Redesigning an antibody against ribosomal protein L29

The surface this antibody covers is mostly helix, with a stretch of loop, and it mixes charged side chains with hydrophobic and aromatic ones. It belongs to 50S ribosomal protein L29 from Cytophagales.

Target sequence: MAFETKTKLKIEKRISELKTIQSDYFKTKKSERPSEGLDTAREELNRLKTILANSYRGRENSQEDTDFVNSTFA

Starting antibody Fv: VH: QVQLVESGGVVVQPGGSLRLSCAASGFALLFYYMHWVRQAPGKGLEWVSLIYSVGSIIHYSDSVKGRFTISRDNSKNSLYLQMNSLRTEDTALYYCAKNRAFSTSRSQSIAWGQGTLVTVSS VL: QSVLTQPPSASGTPGQRVTISCSGSSAKFVSRYINWYQHLPGTAPKLLIYSDGKRPSGVPDRFSGSKSGTSASLAISGLQSEDEADYYCAAYLFNGREVFGGGTKLTVL

Computed backbone of the complex, before any changes:
């Protein structure tokens, strides 16, 4: 399944956002950092990178990942 | 001491414009996607808009799309709602709400402000 | 516009257990998480229950949430006069948007 160009661009923007946030996390005063930590941000970043890599290489993404993309970025 | 304080609500005429502000304290706004939610007199809560941490994703309800613009200034720890082409049905108490950090997979409005009242009447 | 249906009102006496229902009409309701908010007019809304049944820190355990099929419930045991408020269920879309139910006004008799 191929995602539309605008959907891929939104995924790329989200990846860039997640990288910026992870960098800024350690620059932020400890008392003002999210109590959730960075685990969820890292997991979402890795998931999105895999989704894009599959798309660029013509590999199918799982139905679960396709549904995630369509509900979040479409 | 997480706190959200909305401001800018006033009486305006239909067709007018208004900018709401939401000042955050006790946390760094950068890490959170933020919402505006409103409540018209005698009605329930209605989601209005959301914006991701640096504005990578923005969504609007159909009732305000094309008329309202959400924005944020993370260096000022502030969220904004620019409201144009106001209609009488936009009359409501407007809340900003802090959601979970980073992820959309578990949306929840963790903290809310007290609201700012917008009245659109002729 | 609301895809979530709540009764407009509910009532109980102090000490009783009251439930407030929230039903969806979509097959996708099963895959969505349901949050509950308490709203005392003149104050900020408060997150009461998230992810179908989890309580944030500081919310008493007499508040509980559950979900089965296309229906969710908020239960309040040991009802107290300060529980008189409006209660909203919300389903979230995975893009971060929440869709609110119409709200239930709870009266403590």
């Amino acid at each position: 399944m191929a995602f539309e160009t605008k959907t891929k661009l939104k995924i790329e923007k989200r990846i860039s956002e997640l990288k910026t946030i992870q960098s800024d996390y350690f620059k932020t005063k400890k008392s003002e950092r999210p109590s959730e930590g960075l685990d969820t941000a890292r997991e979402e970043l890795n998931r999105l990178k895999t989704i894009l890599a599959n798309s660029y290489r013509g590999r199918e993404n799982s139905q679960e990942d396709t549904d995630f993309v369509n509900s979040t970025f479409a | 001491q997480v706190q959200l304080v909305e401001s800018g609500g006033v009486v305006v005429q239909p067709g007018g414009s208004l900018r709401l502000s939401c000042a955050a304290s006790g946390f760094a706004l950068l890490f959170y996607y933020m919402h505006w939610v409103r409540q018209a007199p005698g009605k329930g809560l209605e989601w209005v808009s959301l914006i991701y941490s640096v504005g990578s994703i923005i969504h609007y309800s159909d009732s305000v799309k094309g008329r309202f613009t959400i924005s944020r200034d993370n260096s000022k720890n502030s969220l904004y709602l620019q409201m144009n082409s106001l209609r009488t049905e936009d009359t409501a108490l407007y809340y900003c709400a802090k959601n979970r950090a980073f992820s959309t997979s578990r949306s929840q409005s963790i903290a809310w402000g007290q609201g700012t009242l917008v009245t659109v009447s002729s | 516009q609301s895809v979530l249906t709540q009764p407009p009102s509910a009532s109980g006496t102090p000490g009783q257990r009251v439930t407030i229902s929230c039903s969806g009409s979509s097959a996708k309701f099963v895959s969505r998480y349901i949050n509950w908010y308490q709203h005392l007019p003149g104050t900020a809304p408060k997150l009461l229950i998230y992810s179908d049944g989890k309580r944030p820190s500081g919310v008493p355990d007499r508040f509980s949430g559950s979900k089965s099929g296309t229906s969710a419930s908020l239960a309040i045991s040991g009802l107290q006069s300060e529980d008189e408020a409006d209660y909203y269920c919300a389903a979230y879309l995975f893009n971060g948007r929440e869709v609110f139910g119409g709200g239930t006004k709870l009266t403590v008799l």

Every structure and outcome here is computed, and none is measured in the lab. Binder residues are marked HC (heavy chain) or LC (light chain) and numbered sequentially along each chain; unmarked residues belong to the target. Each mutant is built on, and compared with, the best design so far, called the template.

1. How would you describe the impact of HC Phe27→Leu with HC Phe31→Thr? Prediction: negative, most likely. In the template's CDR-H1, HC Phe27 only grazes Glu32, while HC Phe31 lies against Ile21, Asp24, Tyr25, Thr28 and Pro34. The mutant cannot be placed reliably on the target. Losing the better-connected ring is the likelier cause, though the changes come together.

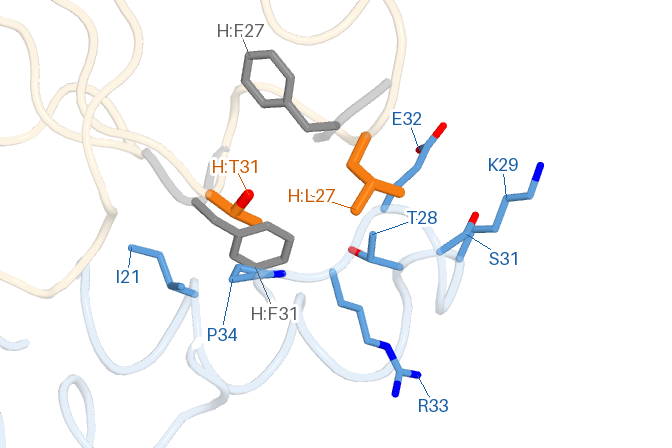
HC Phe31→Thr and HC Phe27→Leu, overlaid on the template's pose near Ile21, Thr28, Glu32 and Pro34, with old side chains gray, new ones orange and target residues blue. In every panel, a dashed line is a polar contact in that particular model; the discussion ignores those that don't recur across predictions.

2. Is HC Gly26→Asp worth making? Prediction: not for binding, where no change is expected. Glycine and aspartate both just brush Ser31 and Glu32, so this CDR-H1 position seems too peripheral for the charge to matter. A hydrogen bond appears between HC His59 and the Thr72 backbone, without evident benefit.

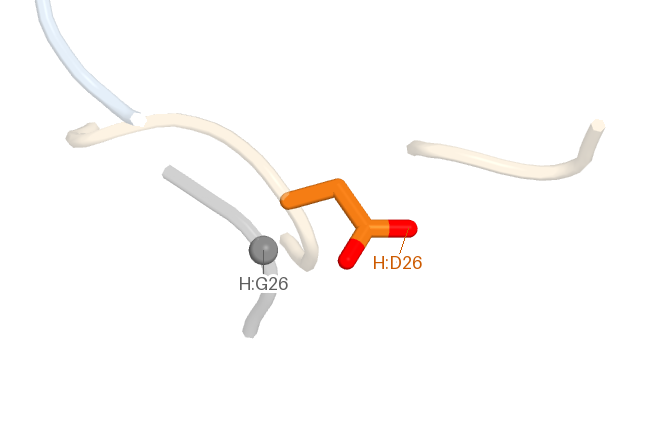
HC Gly26→Asp, with no target residue close enough to draw.

3. Does HC Phe31→Leu reduce binding? Prediction: yes, it does. With this change alone, the pose becomes uncertain. Leucine is still hydrophobic, which suggests that the patch around Tyr25 and Pro34 needs the broad, flat face of a ring.

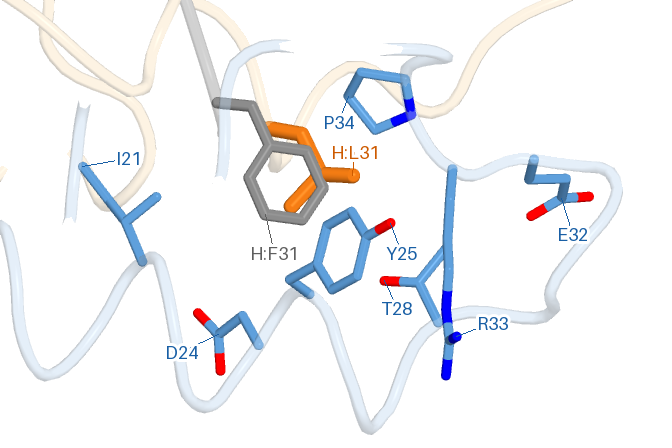
HC Phe31→Leu beside Ile21, Asp24, Tyr25, Thr28 and Pro34.

4. Any binding benefit from LC Asn95→Ala? Prediction: yes, a benefit. In CDR-L3, asparagine rests on Ser71 and Thr72, and alanine keeps only Thr72. Elsewhere, HC Phe31 reaches Arg33, HC Tyr33 hydrogen-bonds to Arg14, and the HC Gly55 backbone bonds to Glu17. The smaller side chain may let the heavy chain settle more closely. This mutant becomes the template.

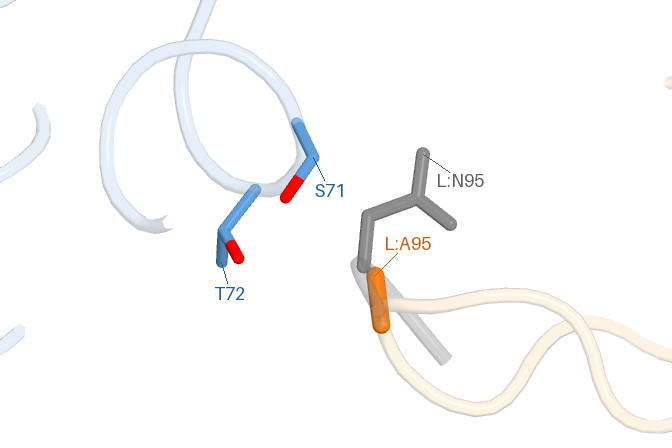
LC Asn95→Ala beside Ser71 and Thr72.

5. Does HC Tyr52→Asn with HC Val54→Ala give the target a stronger partner? Prediction: no, a weaker one. In the template's CDR-H2, HC Tyr52 leans on Arg14, and HC Val54 touches Glu17 and bonds to it through the backbone. The mutant has no dependable pose, so its contacts cannot show which change is responsible.

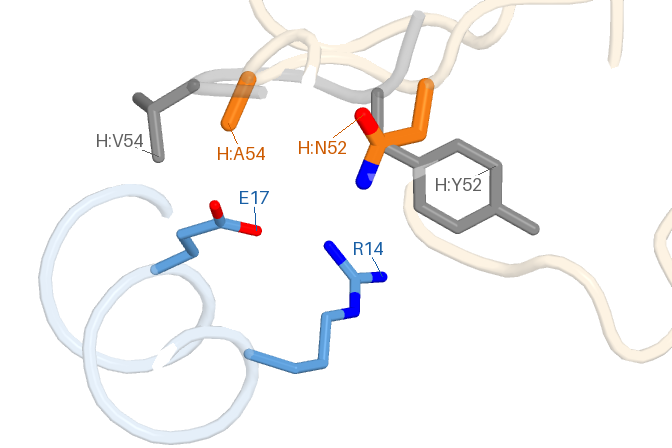
HC Tyr52→Asn and HC Val54→Ala near Arg14 and Glu17.

6. Does HC Ser56→Gln damage the interface? Prediction: yes, binding likely suffers. This CDR-H2 serine nestles against Lys13, Arg14 and Glu17, bonding to Glu17 through both backbone and hydroxyl. Glutamine leaves the pose in doubt, perhaps because it is too long for such close-range bonding.

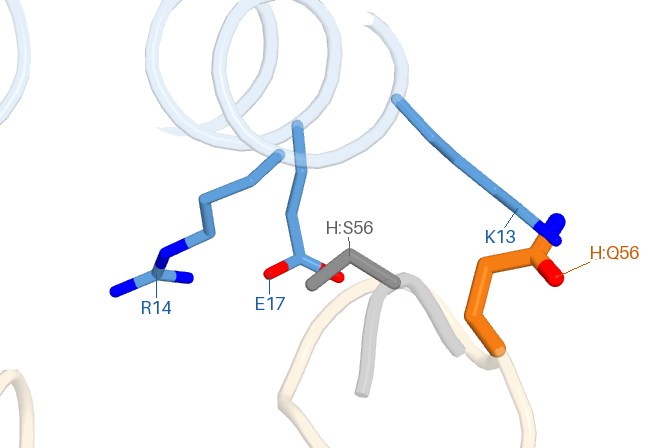
HC Ser56→Gln, overlaid on the template's pose beside Lys13, Arg14 and Glu17.

7. What is the impact of HC Ile57→Ala? Prediction: negative, most likely. Isoleucine gives CDR-H2 a hydrophobic contact with Phe73, and with alanine no convincing pose emerges. A methyl group is probably too short to reach that ring.

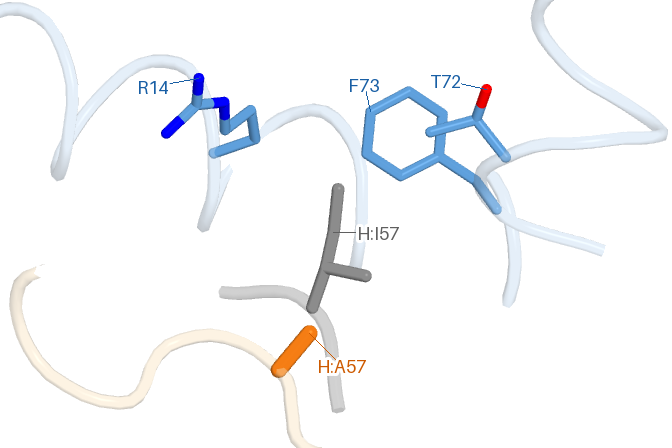
HC Ile57→Ala near Arg14, Thr72 and Phe73.

8. Is it worth combining HC Phe31→Gly, HC Gly55→Asn, HC Ser103→Ala and LC Phe94→Trp? Prediction: probably not, as binding is expected to fall sharply. In the template, HC Phe31 covers the Tyr25 and Pro34 patch, HC Gly55 bonds to Glu17, HC Ser103 skims Thr40, and LC Phe94 meets Ser71. The mutant cannot be placed with confidence. Removing the HC Phe31 ring fits the earlier losses, but any of the changes could contribute.

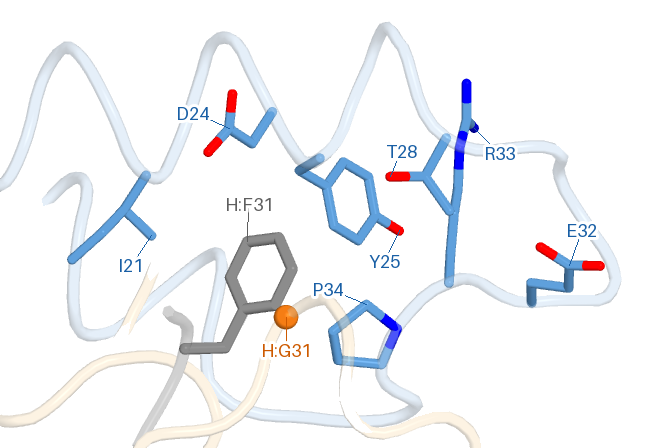
HC Phe31→Gly beside Ile21, Asp24, Tyr25, Thr28 and Pro34.

9. Does HC Ser53→Gln reduce binding? Prediction: no, it increases it. Glutamine keeps the serine's backbone bond to Glu17 and its packing on Glu17 and Ile21, and adds a hydrogen bond to Arg14. That link, from a neutral amide in CDR-H2, plausibly outweighs the contacts lost between HC Phe31 and Arg33 and between HC Phe102 and Tyr25. The change is carried forward.

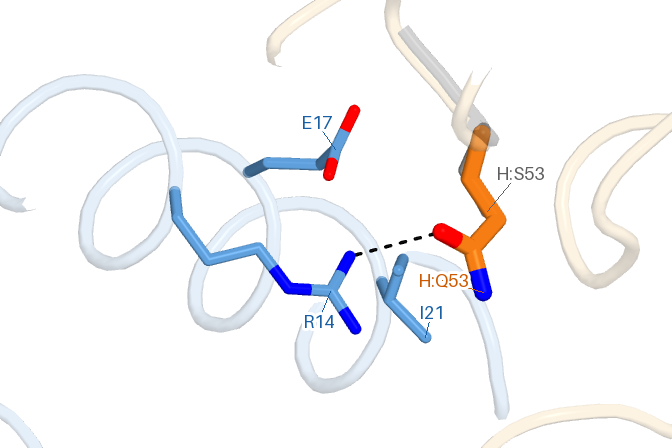
HC Ser53→Gln beside Arg14, Glu17 and Ile21.

10. Any benefit from HC Tyr33→Ser with HC Gly55→Glu? Prediction: none, the pair is a serious liability. HC Tyr33 bonds to Arg14 and HC Gly55 to Glu17, but neither replacement keeps a steady contact. HC Val54 and HC Ser56 also lose their backbone bonds to Glu17, and HC Leu30 leaves Asp24. New contacts with Glu44, Asp67 and Phe68 do not compensate. A glutamate near Glu17 may repel it or distort the loop, though that change is not tested alone.

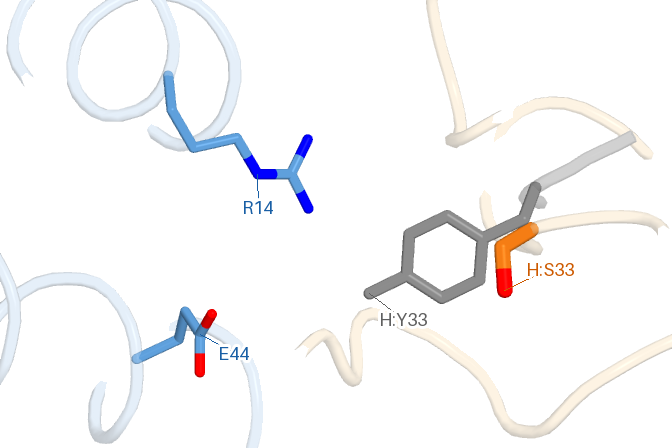
HC Tyr33→Ser near Arg14 and Glu44.

11. Does HC Gln53→Lys with HC Ala101→Arg make a stronger partner? Prediction: no, a far weaker one. The template's HC Gln53 bonds to Arg14, while HC Ala101 in CDR-H3 sits on Pro34 and makes a backbone bond to Glu36. No trustworthy pose remains. Lysine could be repelled by Arg14, arginine could crowd the target's loop, or both.

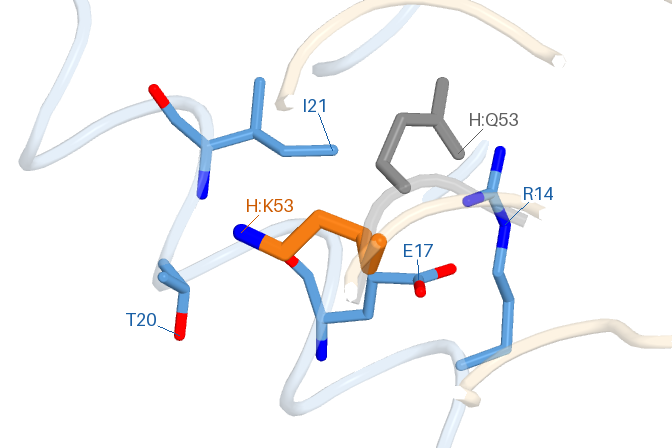
HC Gln53→Lys, overlaid on the template's pose near Arg14, Glu17, Thr20 and Ile21.

12. Does HC Tyr52→Ser with HC Val54→Ala damage the interface? Prediction: no, binding likely benefits greatly. Serine trades the tyrosine's packing on Arg14 for a hydrogen bond to Glu17, and alanine keeps the valine's contacts. HC Ile57 now reaches Arg14, HC His59 packs on Thr72 and HC Phe102 regains Tyr25, although HC Phe31 leaves Ile21. The contrast with mutant 5 suggests that a small hydroxyl suits HC position 52, but the template has also gained HC Gln53 since then. Both changes are kept.

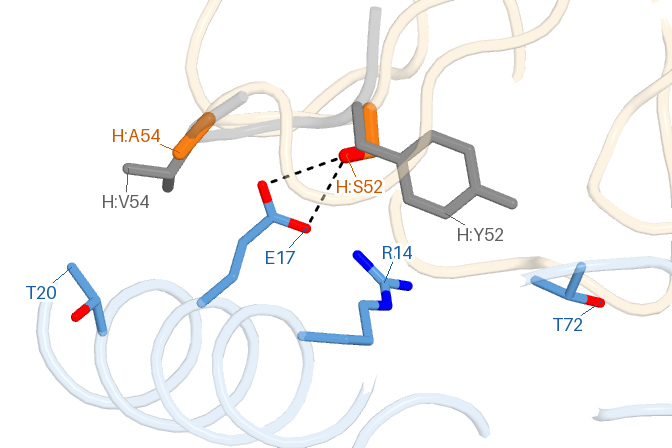
HC Tyr52→Ser and HC Val54→Ala near Arg14, Glu17, Thr20 and Thr72.

13. How does LC Phe94→Asn affect binding? Prediction: negligibly, most likely. Both side chains rest on Ser71, so this small polar neighbor of CDR-L3 seems to have no need for an aromatic ring. The template stays as it is.

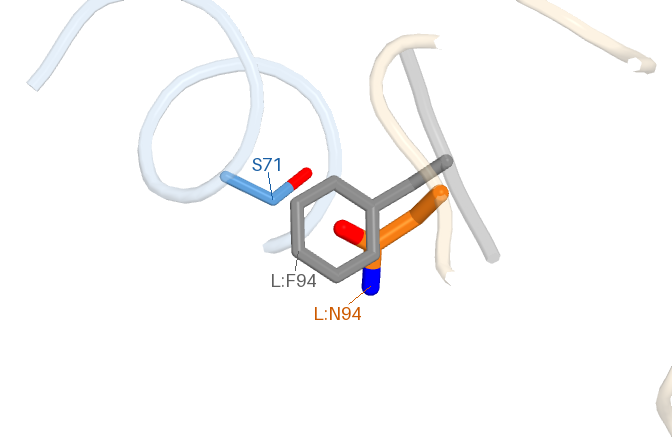
LC Phe94→Asn beside Ser71.

14. Are HC Ala28→Pro, HC Tyr33→His, HC Arg106→Ser and HC Gln108→Tyr worth making together? Prediction: probably yes, with a gain expected. In CDR-H1, proline adds packing on Glu32, while histidine gives up the tyrosine's bond to Arg14 and scarcely reaches it. In CDR-H3, HC position 106 stays off the target and HC Tyr108 just brushes Glu36. HC Arg100 gains a hydrogen bond to Thr40. No single change can take the credit, and all four enter the template.

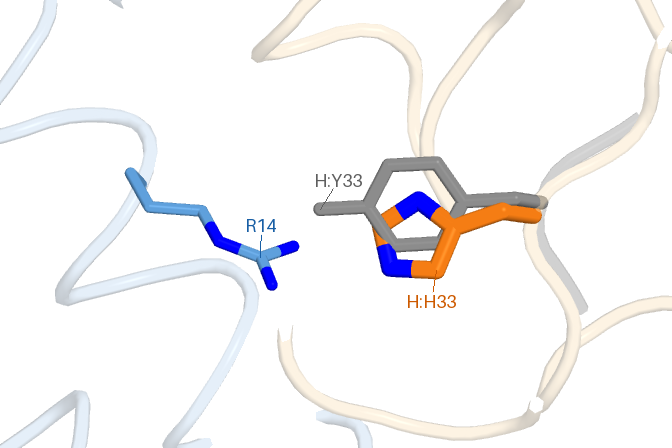
HC Tyr33→His beside Arg14.

15. Does HC Gln53→Asn reduce binding? Prediction: yes, severely. Asparagine keeps the hydrogen bond to Arg14 but loses the packing on Glu17 and Ile21, so the bond alone appears insufficient. Serine packs there in an earlier template, which points to shape and fit more than length alone.

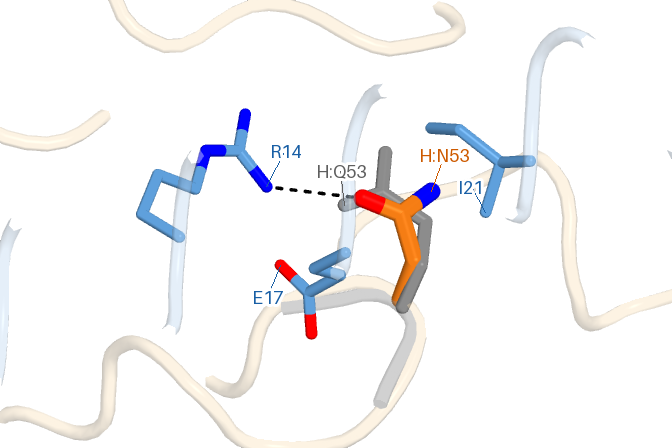
HC Gln53→Asn beside Arg14, Glu17 and Ile21.

16. Any benefit from HC Leu30→His, HC Ala101→Gly, HC Phe102→Thr and HC Thr104→Leu? Prediction: none, they are a major liability. HC His30 still meets Asp24, but HC Gly101 lets go of Pro34 and Glu36. HC Thr102 keeps Ala41 and the backbone bond to Arg14 and adds a bond to Thr40, yet abandons Ile21, Tyr25, Pro34, Glu36, Gly37 and Leu38. HC Leu104 gains Arg14 but loses the side-chain bond to Glu44, and HC Arg100 loses its bond to Thr40. Emptying the hydrophobic pocket around HC Phe102 is a plausible cause, though not an isolated one.

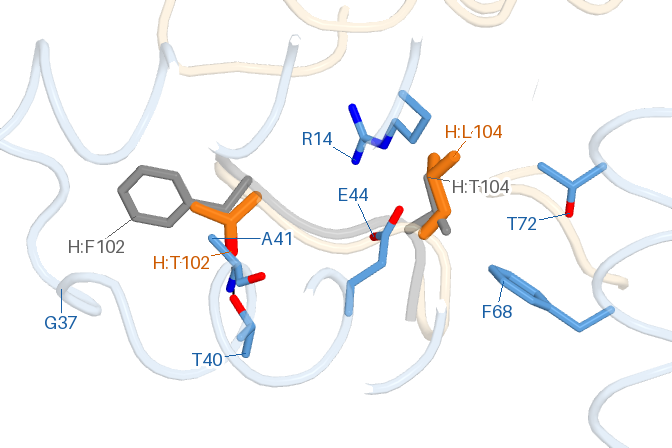
HC Phe102→Thr and HC Thr104→Leu near Arg14, Thr40, Ala41 and Glu44.

17. Does HC Pro28→Leu make a stronger partner? Prediction: no, an equivalent one. Proline packs on Glu32, whereas leucine only skims Thr28 and Glu32, and HC Ala101 loses its backbone bond to Glu36. Neither contact seems essential, and the template keeps its proline.

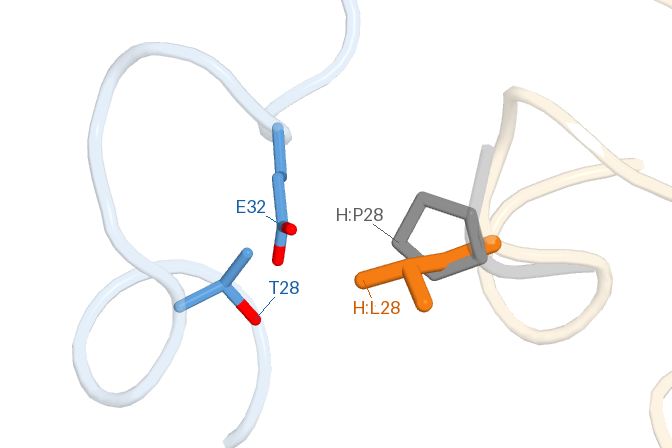
HC Pro28→Leu near Thr28 and Glu32.

The best design overall is mutant 14, which has a confidently modelled interface and is predicted to bind far better than the start. It carries LC Asn95→Ala and, in the HC, Ala28→Pro, Tyr33→His, Tyr52→Ser, Ser53→Gln, Val54→Ala, Arg106→Ser and Gln108→Tyr.

Final sequence: VH: QVQLVESGGVVVQPGGSLRLSCAASGFPLLFYHMHWVRQAPGKGLEWVSLISQAGSIIHYSDSVKGRFTISRDNSKNSLYLQMNSLRTEDTALYYCAKNRAFSTSSSYSIAWGQGTLVTVSS VL: QSVLTQPPSASGTPGQRVTISCSGSSAKFVSRYINWYQHLPGTAPKLLIYSDGKRPSGVPDRFSGSKSGTSASLAISGLQSEDEADYYCAAYLFAGREVFGGGTKLTVL

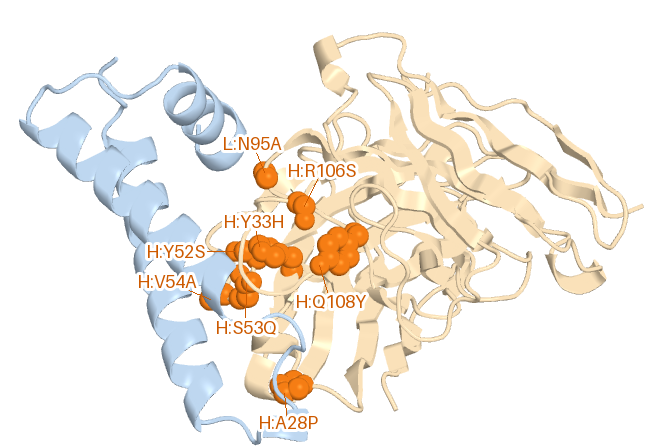
The final complex, with the target pale blue, the binder pale orange and the side chains that differ from the start shown as orange spheres.

So what does this target want? Around Arg14 and Glu17, the predictions favor a compact, uncharged CDR-H2. HC Ser52 and HC Ser56 offer hydroxyls to Glu17, HC Ala54 and HC Gly55 offer backbone bonds, and HC Gln53 bonds to Arg14 while packing on Ile21.

On the hydrophobic surfaces, they favor an aromatic ring at HC Phe31 over Tyr25 and Pro34, and a sizeable aliphatic side chain at HC Ile57 against Phe73. HC Phe102 fills the space among Ile21, Tyr25 and Leu38, though it is never varied alone. Nearby, HC Arg100 forms a salt bridge with Glu36, the small HC Ala101 fits against Pro34, and HC Thr104 bonds to Glu44. Alanine is preferred to asparagine at LC position 95, while HC positions 26 and 28 and LC position 94 tolerate the changes tried.

The predictions argue against shrinking the hydrophobic anchors, lengthening HC Ser56 or swapping HC Gln53 for asparagine. On the less direct evidence of combined changes, they also discourage adding charge beside Arg14 and Glu17.